Interviewer: The target is a putative DUF4284 family protein from Corynebacterium, possibly one domain of it: MSAHTEPVSIWVGDFASEAELEGYLAIDYSEIHDDDDFLASAFTQDFEIEYYDEDCREAYRAEIGGLSWQELVEPLSYAEYFADQIPDTIDEKTCVIAVYNLAFDGHITHKNGVVFVGCYEYHR

The starting nanobody, numbered sequentially along its chain, is: QVQLVESGGGLVQVGGSLRLSCVVSGSVSSINAMGWYRQAPGKRREMVADINKFGFERYAGSVKGRFTISRDNAKKTSYLQMNNVKPEDTGVYYCRLLSFGSYWGQGTQVTVSS

The two are predicted to dock like this:
């Protein structure tokens, strides 16, 4: 086991506003009733994610389009660990969703214009 | 509407200290990171320091060991403590907030003189 590496799973997408991105990610914790349910947000329903720690999520909508991968992810925590691992096909997206300490398996890679980019490693 | 207000800039002698503050006003649903960038005339804006939601601090190599970032979540404020300043620290310092958007302050001038 490499010492103290942790996963970060990253999605990209487009939303018309910050409020739409926030609404996509908003979790309604009153809806969680059994172990088989996915978290109650549009995001976690789209990608069938049972749990993640909301405090370990970073997401934002860039003010302008046309950013390179490196420019888009630069503001994210620990970006030095994954910014140089340029994805093959992520042009034109303006939003990024990063979930730290989640190793998403990629069983769904595209939903509603949101694209799973990959799972990367970082060190705390 | 979210606004960032920097304060604490000004003139400081080489080897001296200065503390910058950045206060977030307005409604923000989450704060992912707060940071400080700087821009000298004729140069690109560069990251100086930031502090993420986990409390981990990141520093540019040129300021490591001299500058310290901190945040006060209750006051929605970040601080940049600048110690042992050098002439190359001269520039306009900008506060940045990362939430569901990326927000910048108007900047505060720091000038290091002998």
């Amino acid at each position: 086991m490499s010492a103290h590496t942790e996963p970060v799973s990253i999605w990209v997408g487009d939303f018309a506003s910050e409020a739409e991105l926030e609404g996509y990610l908003a979790i309604d914790y009153s809806e969680i009733h059994d172990d088989d349910d996915f978290l109650a947000s549009a995001f976690t329903q789209d990608f069938e994610i049972e749990y993640y720690d909301e405090d370990c999520r970073e997401a934002y909508r860039a003010e302008i389009g046309g950013l390179s991968w490196q420019e888009l992810v630069e503001p994210l925590s620990y970006a030095e660990y994954f910014a140089d691992q340029i994805p093959d096909t992520i042009d034109e997206k303006t939003c990024v969703i990063a979930v730290y300490n989640l190793a998403f398996d990629g069983h769904i890679t595209h939903k509603n214009g949101v694209v799973f980019v990959g799972c990367y490693e970082y060190h705390r | 509407q979210v606004q960032l207000v920097e304060s604490g800039g000004g003139l400081v002698q080489v080897g001296g200290s200065l503390r910058l503050s950045c206060v977030v006003s307005g409604s923000v649903s989450s704060i992912n990171a707060m940071g400080w960038y700087r821009q000298a005339p004729g140069k690109r804006r560069e990251m100086v320091a930031d502090i993420n939601k986990f409390g981990f601090e990141r520093y540019a190599g040129s300021v490591k060991g001299r500058f310290t970032i901190s945040r006060d979540n209750a006051k929605k404020t970040s601080y940049l403590q600048m110690n042992n300043v050098k002439p190359e620290d001269t520039g306009v310092y900008y506060c940045r907030l990362l939430s569901f958007g990326s927000y910048w302050g108007q900047g505060t001038q720091v000038t290091v003189s002998s």

Designer: All structures and binding outcomes here are computed, and none has been tested experimentally.

Interviewer: The first candidate is S99L, in the binder's CDR3, where serine only grazes target A59 and Y60. What happens to binding?

Designer: It is predicted to deteriorate. Leucine makes no more contact than serine, and binder R96 loses its salt bridge to target E74. The extra bulk may unsettle the loop.

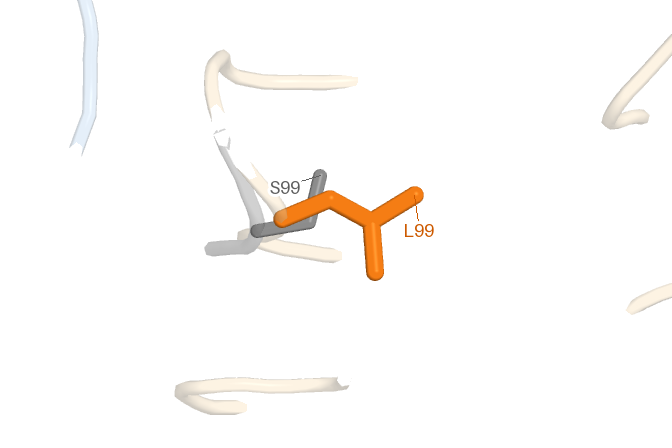
S99L, with no target residue close enough to draw; close-ups show old side chains in gray, new ones in orange and target residues in blue. Here and below, any dashes link polar atoms that lie close in one sampled model; some don't hold up in repeat predictions, and the text doesn't count them.

Interviewer: Binder Y103, also in CDR3, hydrogen-bonds to target E18. Does Y103D attach better?

Designer: No, it is predicted to attach far less well, with no reliable docking. Aspartate probably replaces a hydrogen-bond donor with a charge that repels the glutamate.

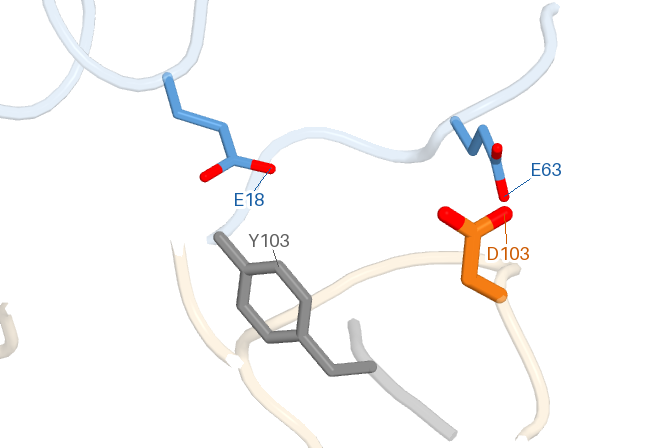
Y103D laid onto the incumbent's pose, with target E18 and E63.

Interviewer: In CDR1, binder N32 rests against target E58 and hydrogen-bonds to the backbone of A59. Is N32K a poorer binder than the incumbent?

Designer: Yes, far poorer in the prediction, and its placement is uncertain. Despite the acidic neighbour, this spot along the target's strand may suit a neutral amide better than a charge.

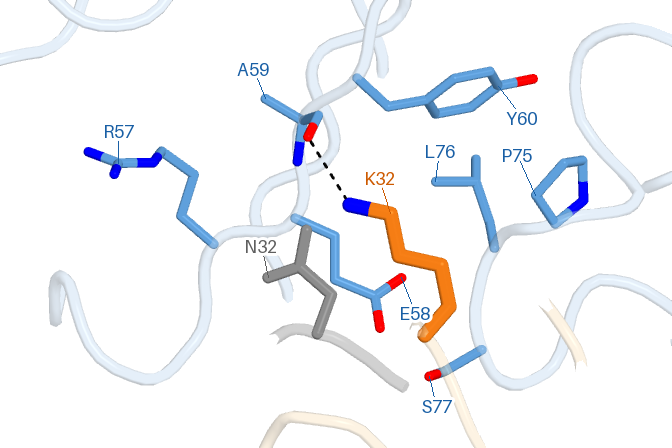
N32K with target R57, E58, A59 and Y60.

Interviewer: Binder F100, in CDR3, contacts target L21, E22, L25 and A59, and pairs backbone to backbone with R61. What does F100H do?

Designer: Predicted binding deteriorates sharply, and no convincing complex emerges. Histidine is probably too polar for this leucine-lined patch between helix and strand.

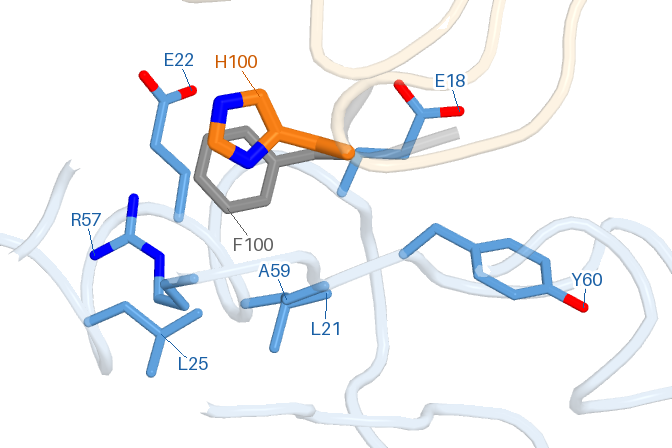
F100H laid onto the incumbent's pose, with target L21, E22, L25 and A59.

Interviewer: In CDR2, binder K53 hydrogen-bonds to the backbone of target D55 and R57. Does K53Y attach better?

Designer: No, it is expected to attach about as before. Tyrosine leans on target D55, while binder F100 gains a backbone bond to target A59, perhaps offsetting the lost bonds. Lysine stays.

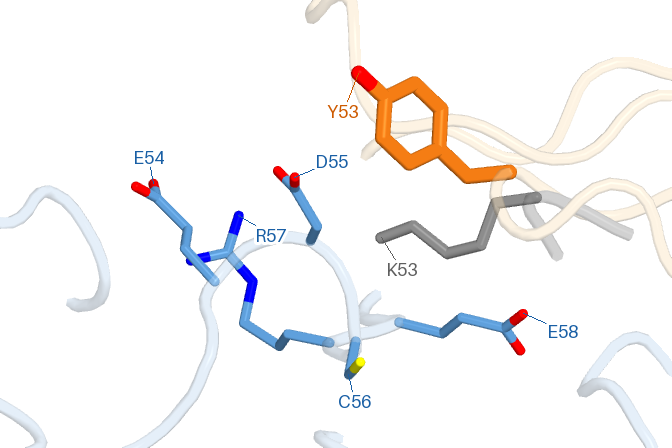
K53Y with target D55, C56 and R57.

Interviewer: Binder S102, in CDR3, just brushes target R61. Is S102T a poorer binder?

Designer: No, it is modelled as equivalent. Threonine packs against target Y60, but binder R96 loses its hold on target E74 and P75. The changes may cancel, and serine stays.

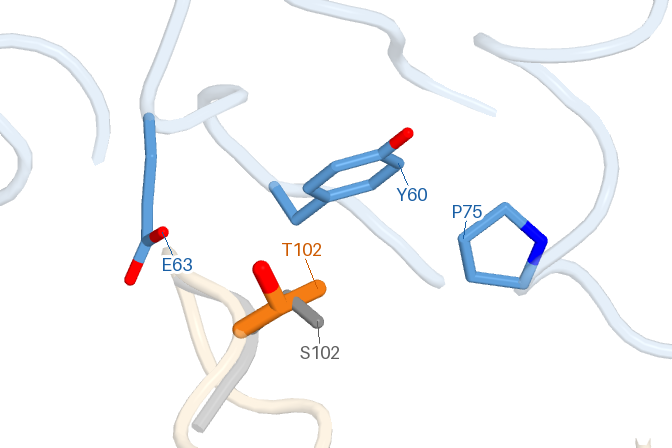
S102T with target Y60, E63 and P75.

Interviewer: Back to binder F100, lying against target L21 and L25. What happens with F100Y?

Designer: Binding is predicted to deteriorate. Tyrosine keeps the backbone bond to target R61, touches E18 and hydrogen-bonds to R57, but leaves L25. Accommodating its hydroxyl seems to cost hydrophobic packing.

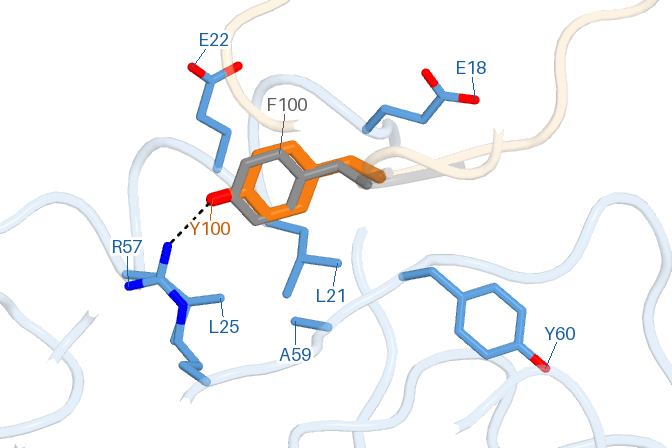
F100Y with target E18, L21, L25 and R57.

Interviewer: Binder L98, in CDR3, sits against target Y60 and P75. Does L98W attach better?

Designer: No, less well, according to the prediction. Tryptophan touches the same residues. Binder F100 picks up target E18, but binder R96 comes off target P75, suggesting that the large ring crowds its neighbours.

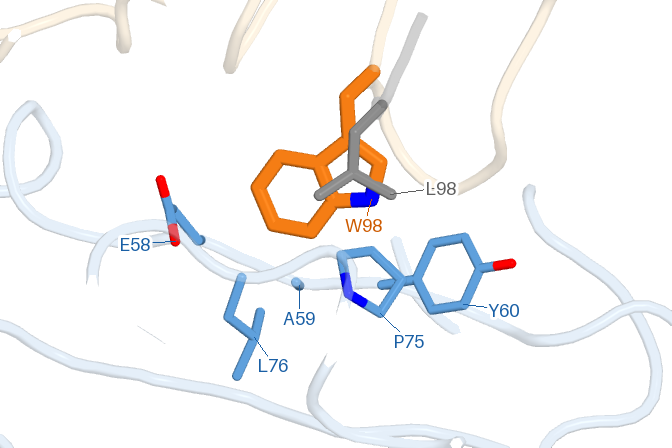
L98W with target Y60 and P75.

Interviewer: Is F100E, replacing the binder's ring beside target L21, E22 and L25, a poorer binder?

Designer: Yes, it is predicted to be much poorer, without a dependable pose. A carboxylate would give up water to sit among leucines, and probably repel target E18 and E22 too.

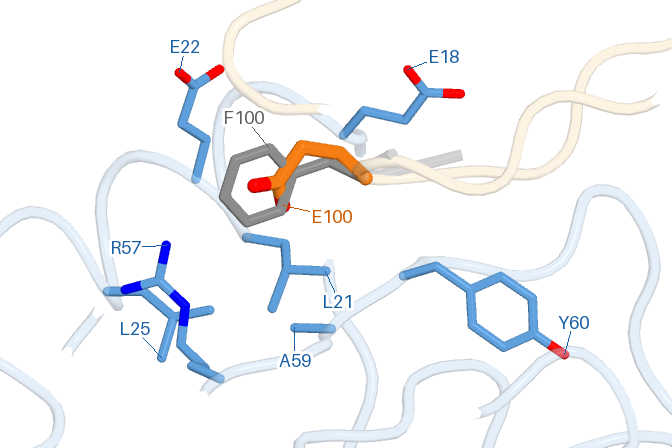
F100E laid onto the incumbent's pose, with target E18, L21, E22 and L25.

Interviewer: Binder F54, in CDR2, contacts target C56, Y78 and Y100. What does F54P do?

Designer: Predicted binding improves, making this the incumbent. Proline rests on target D55. Binder K53 gains a salt bridge to that aspartate while losing its bond to the target R57 backbone, and binder R58 settles against target Y78. Binder N32 switches from the backbone of target A59 to that of R57, and binder N52 loses its hydrogen bond to target S77. Proline restricts the backbone, so it may shape CDR2 in a way that outweighs losing the aromatic ring.

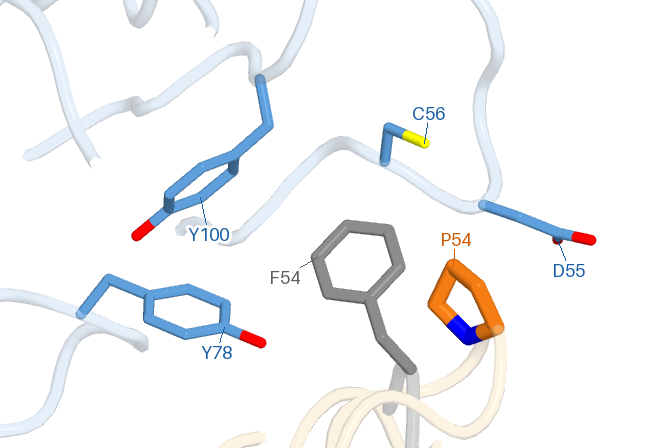
F54P with target D55, C56, Y78 and Y100.

Interviewer: With that proline in place, binder F100 still fills its patch, also touching target R57 and pairing with the backbones of A59 and R61. Does F100R attach better?

Designer: No, predicted attachment is far weaker, and no trustworthy pose appears. Even with target glutamates nearby, the patch itself seems to require a nonpolar occupant.

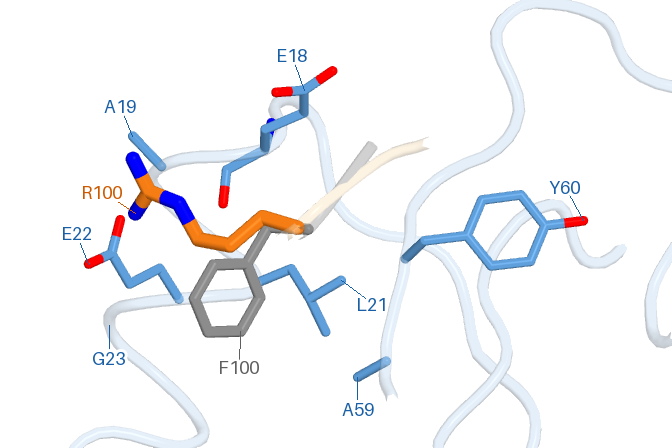
F100R laid onto the incumbent's pose, with target E18, L21 and E22.

Interviewer: Binder S29, in CDR1, hydrogen-bonds to target E22. Is S29R a poorer binder?

Designer: No, the prediction makes it equivalent. Arginine lies against that glutamate and forms a salt bridge, but binder N32 loses its bond to target R57. The trade apparently gains nothing, so serine stays.

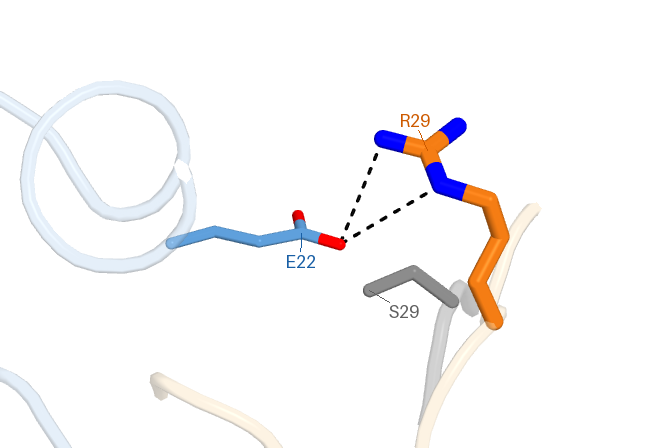
S29R with target E22.

Interviewer: What happens with N32Q, given that the binder's asparagine now bonds to the backbone of target R57?

Designer: Binding is predicted to improve, and this becomes the incumbent, although binder L98 loses touch with target L76. Glutamine packs against target E58 and bonds to the A59 backbone, the contacts asparagine has in the starting design. Unlike lysine it keeps the neutral amide, and its extra carbon may supply the reach needed after F54P.

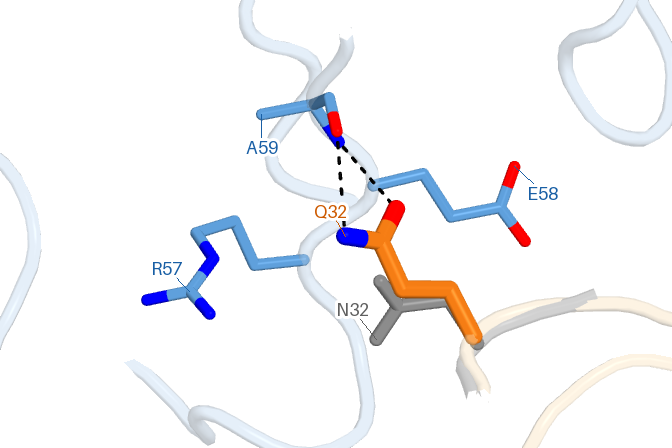
N32Q with target R57, E58 and A59.

Interviewer: Binder A33, in CDR1, hardly reaches target E58 and S77. Does A33Y attach better?

Designer: No, about as before in the model. Tyrosine packs against target P75 and bonds to its backbone. However, binder framework residue Y37 loses its hydrogen bond to target E74, and binder R58 loses packing with target E80. The ring seems merely to exchange contacts, so alanine stays.

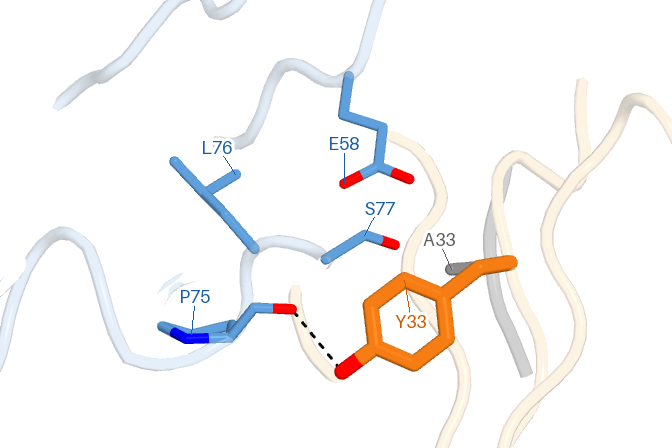
A33Y with target E58, P75 and S77.

Interviewer: Binder F56, in CDR2, lies against target R124. Is F56H a poorer binder?

Designer: No, it is computed to be equivalent. Histidine only skims target Y78 and R124, and binder R58 loses packing with target E80. Those contacts may contribute little. Phenylalanine stays.

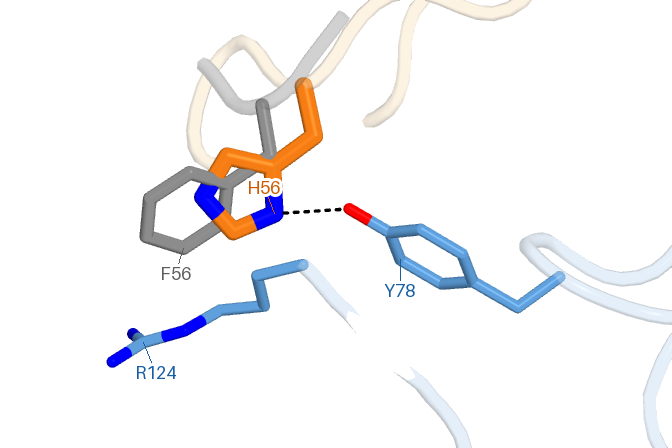
F56H with target Y78 and R124.

Interviewer: Binder R96, in CDR3, forms a salt bridge with target E74 and touches P75. What does R96E do?

Designer: Predicted binding deteriorates greatly, leaving no credible docking. Reversing the charge probably turns attraction to that glutamate into repulsion.

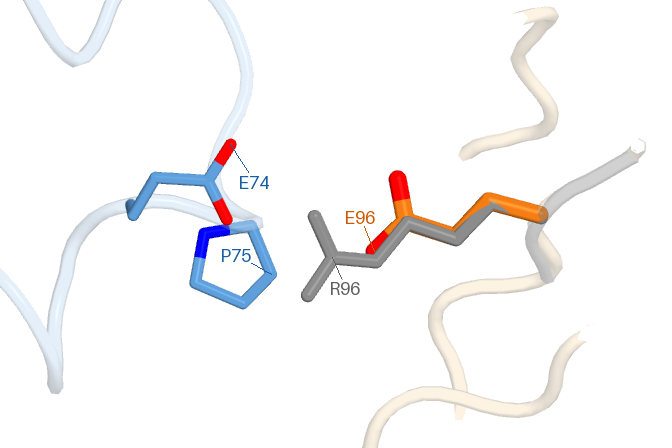
R96E laid onto the incumbent's pose, with target E74 and P75.

Interviewer: Does F100L attach better, with leucine replacing the binder's ring against target L21, L25 and the neighbouring strand?

Designer: No, it is expected to attach about as before. Leucine contacts target E18, L21, E22 and A59 and keeps the R61 backbone bond, but gives up L25, R57 and the A59 bond. Binder L98 regains target L76. Since tyrosine also leaves L25 yet fares worse, being nonpolar seems to matter more than that contact or aromaticity. Phenylalanine stays.

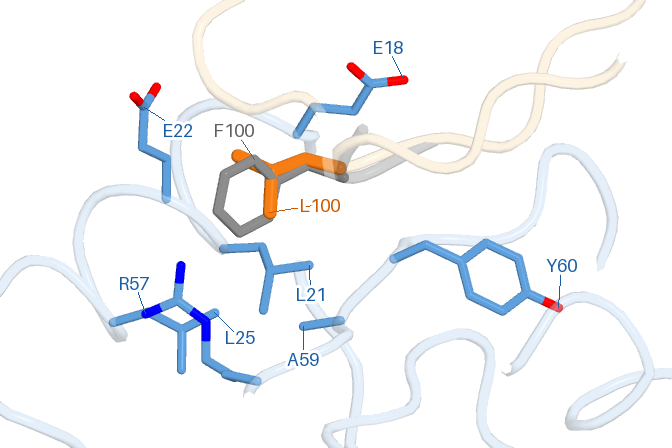
F100L with target E18, L21, E22 and L25.

Interviewer: Binder S30, in CDR1, has no stable contact with the target. Is S30D a poorer binder?

Designer: No, it is predicted to be a better binder and becomes the incumbent. Aspartate forms a salt bridge with target R57. The gain probably comes from giving an idle position a partner, a positive charge on this mostly acidic surface.

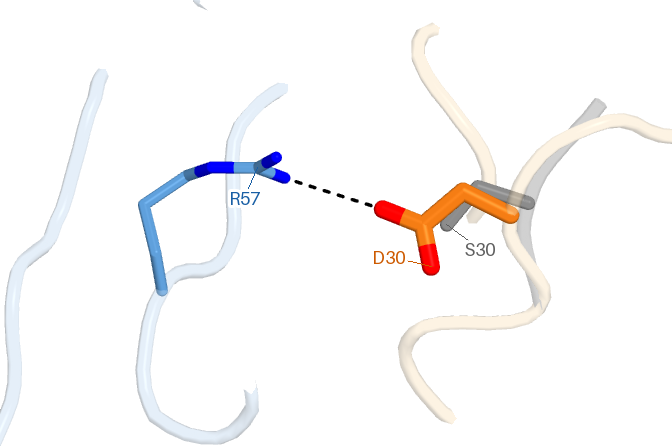
S30D with target R57.

Interviewer: Which design is best overall?

Designer: The one carrying S30D/N32Q/F54P, which is predicted to bind far better than the start, with a confidently modelled interface.

Its sequence is: QVQLVESGGGLVQVGGSLRLSCVVSGSVSDIQAMGWYRQAPGKRREMVADINKPGFERYAGSVKGRFTISRDNAKKTSYLQMNNVKPEDTGVYYCRLLSFGSYWGQGTQVTVSS

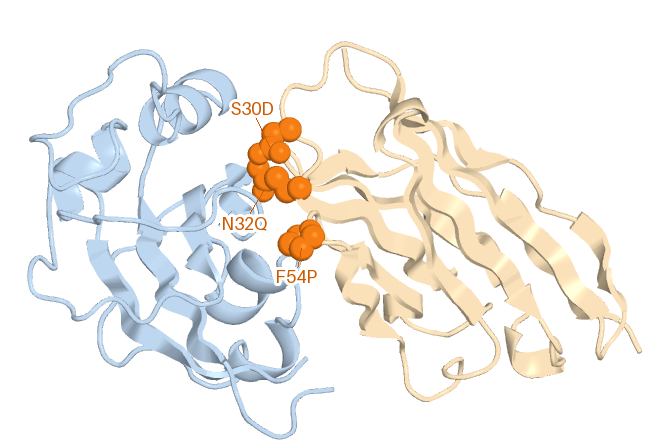
The final complex, with the target pale blue, the binder pale orange and the side chains that differ from the start as orange spheres.

Interviewer: What does this target want from a binder?

Designer: The predictions favor a nonpolar anchor at binder position 100, phenylalanine or leucine, lodged between the target's helix and strand, with its backbone bonded to target R61. Beside it, they favor binder L98 against target Y60 and P75, R96 paired with target E74, and Y103 bonding to target E18.

In CDR1, they favor aspartate at 30 for target R57 and a neutral amide at 32 for the strand backbone, with glutamine preferred once proline occupies 54. That proline comes with salt bridges from binder K53 to target D55 and from binder R58 to target E80. Binder positions 29, 33, 53, 56 and 102 each tolerate the replacement tried, without a predicted gain.

The predictions disfavor polar or charged side chains at binder position 100, acids at 96 or 103, lysine at 32, and the bulkier tryptophan at 98 or leucine at 99. Charges seem to need matching to their immediate partners, and a new contact may achieve nothing if it displaces another.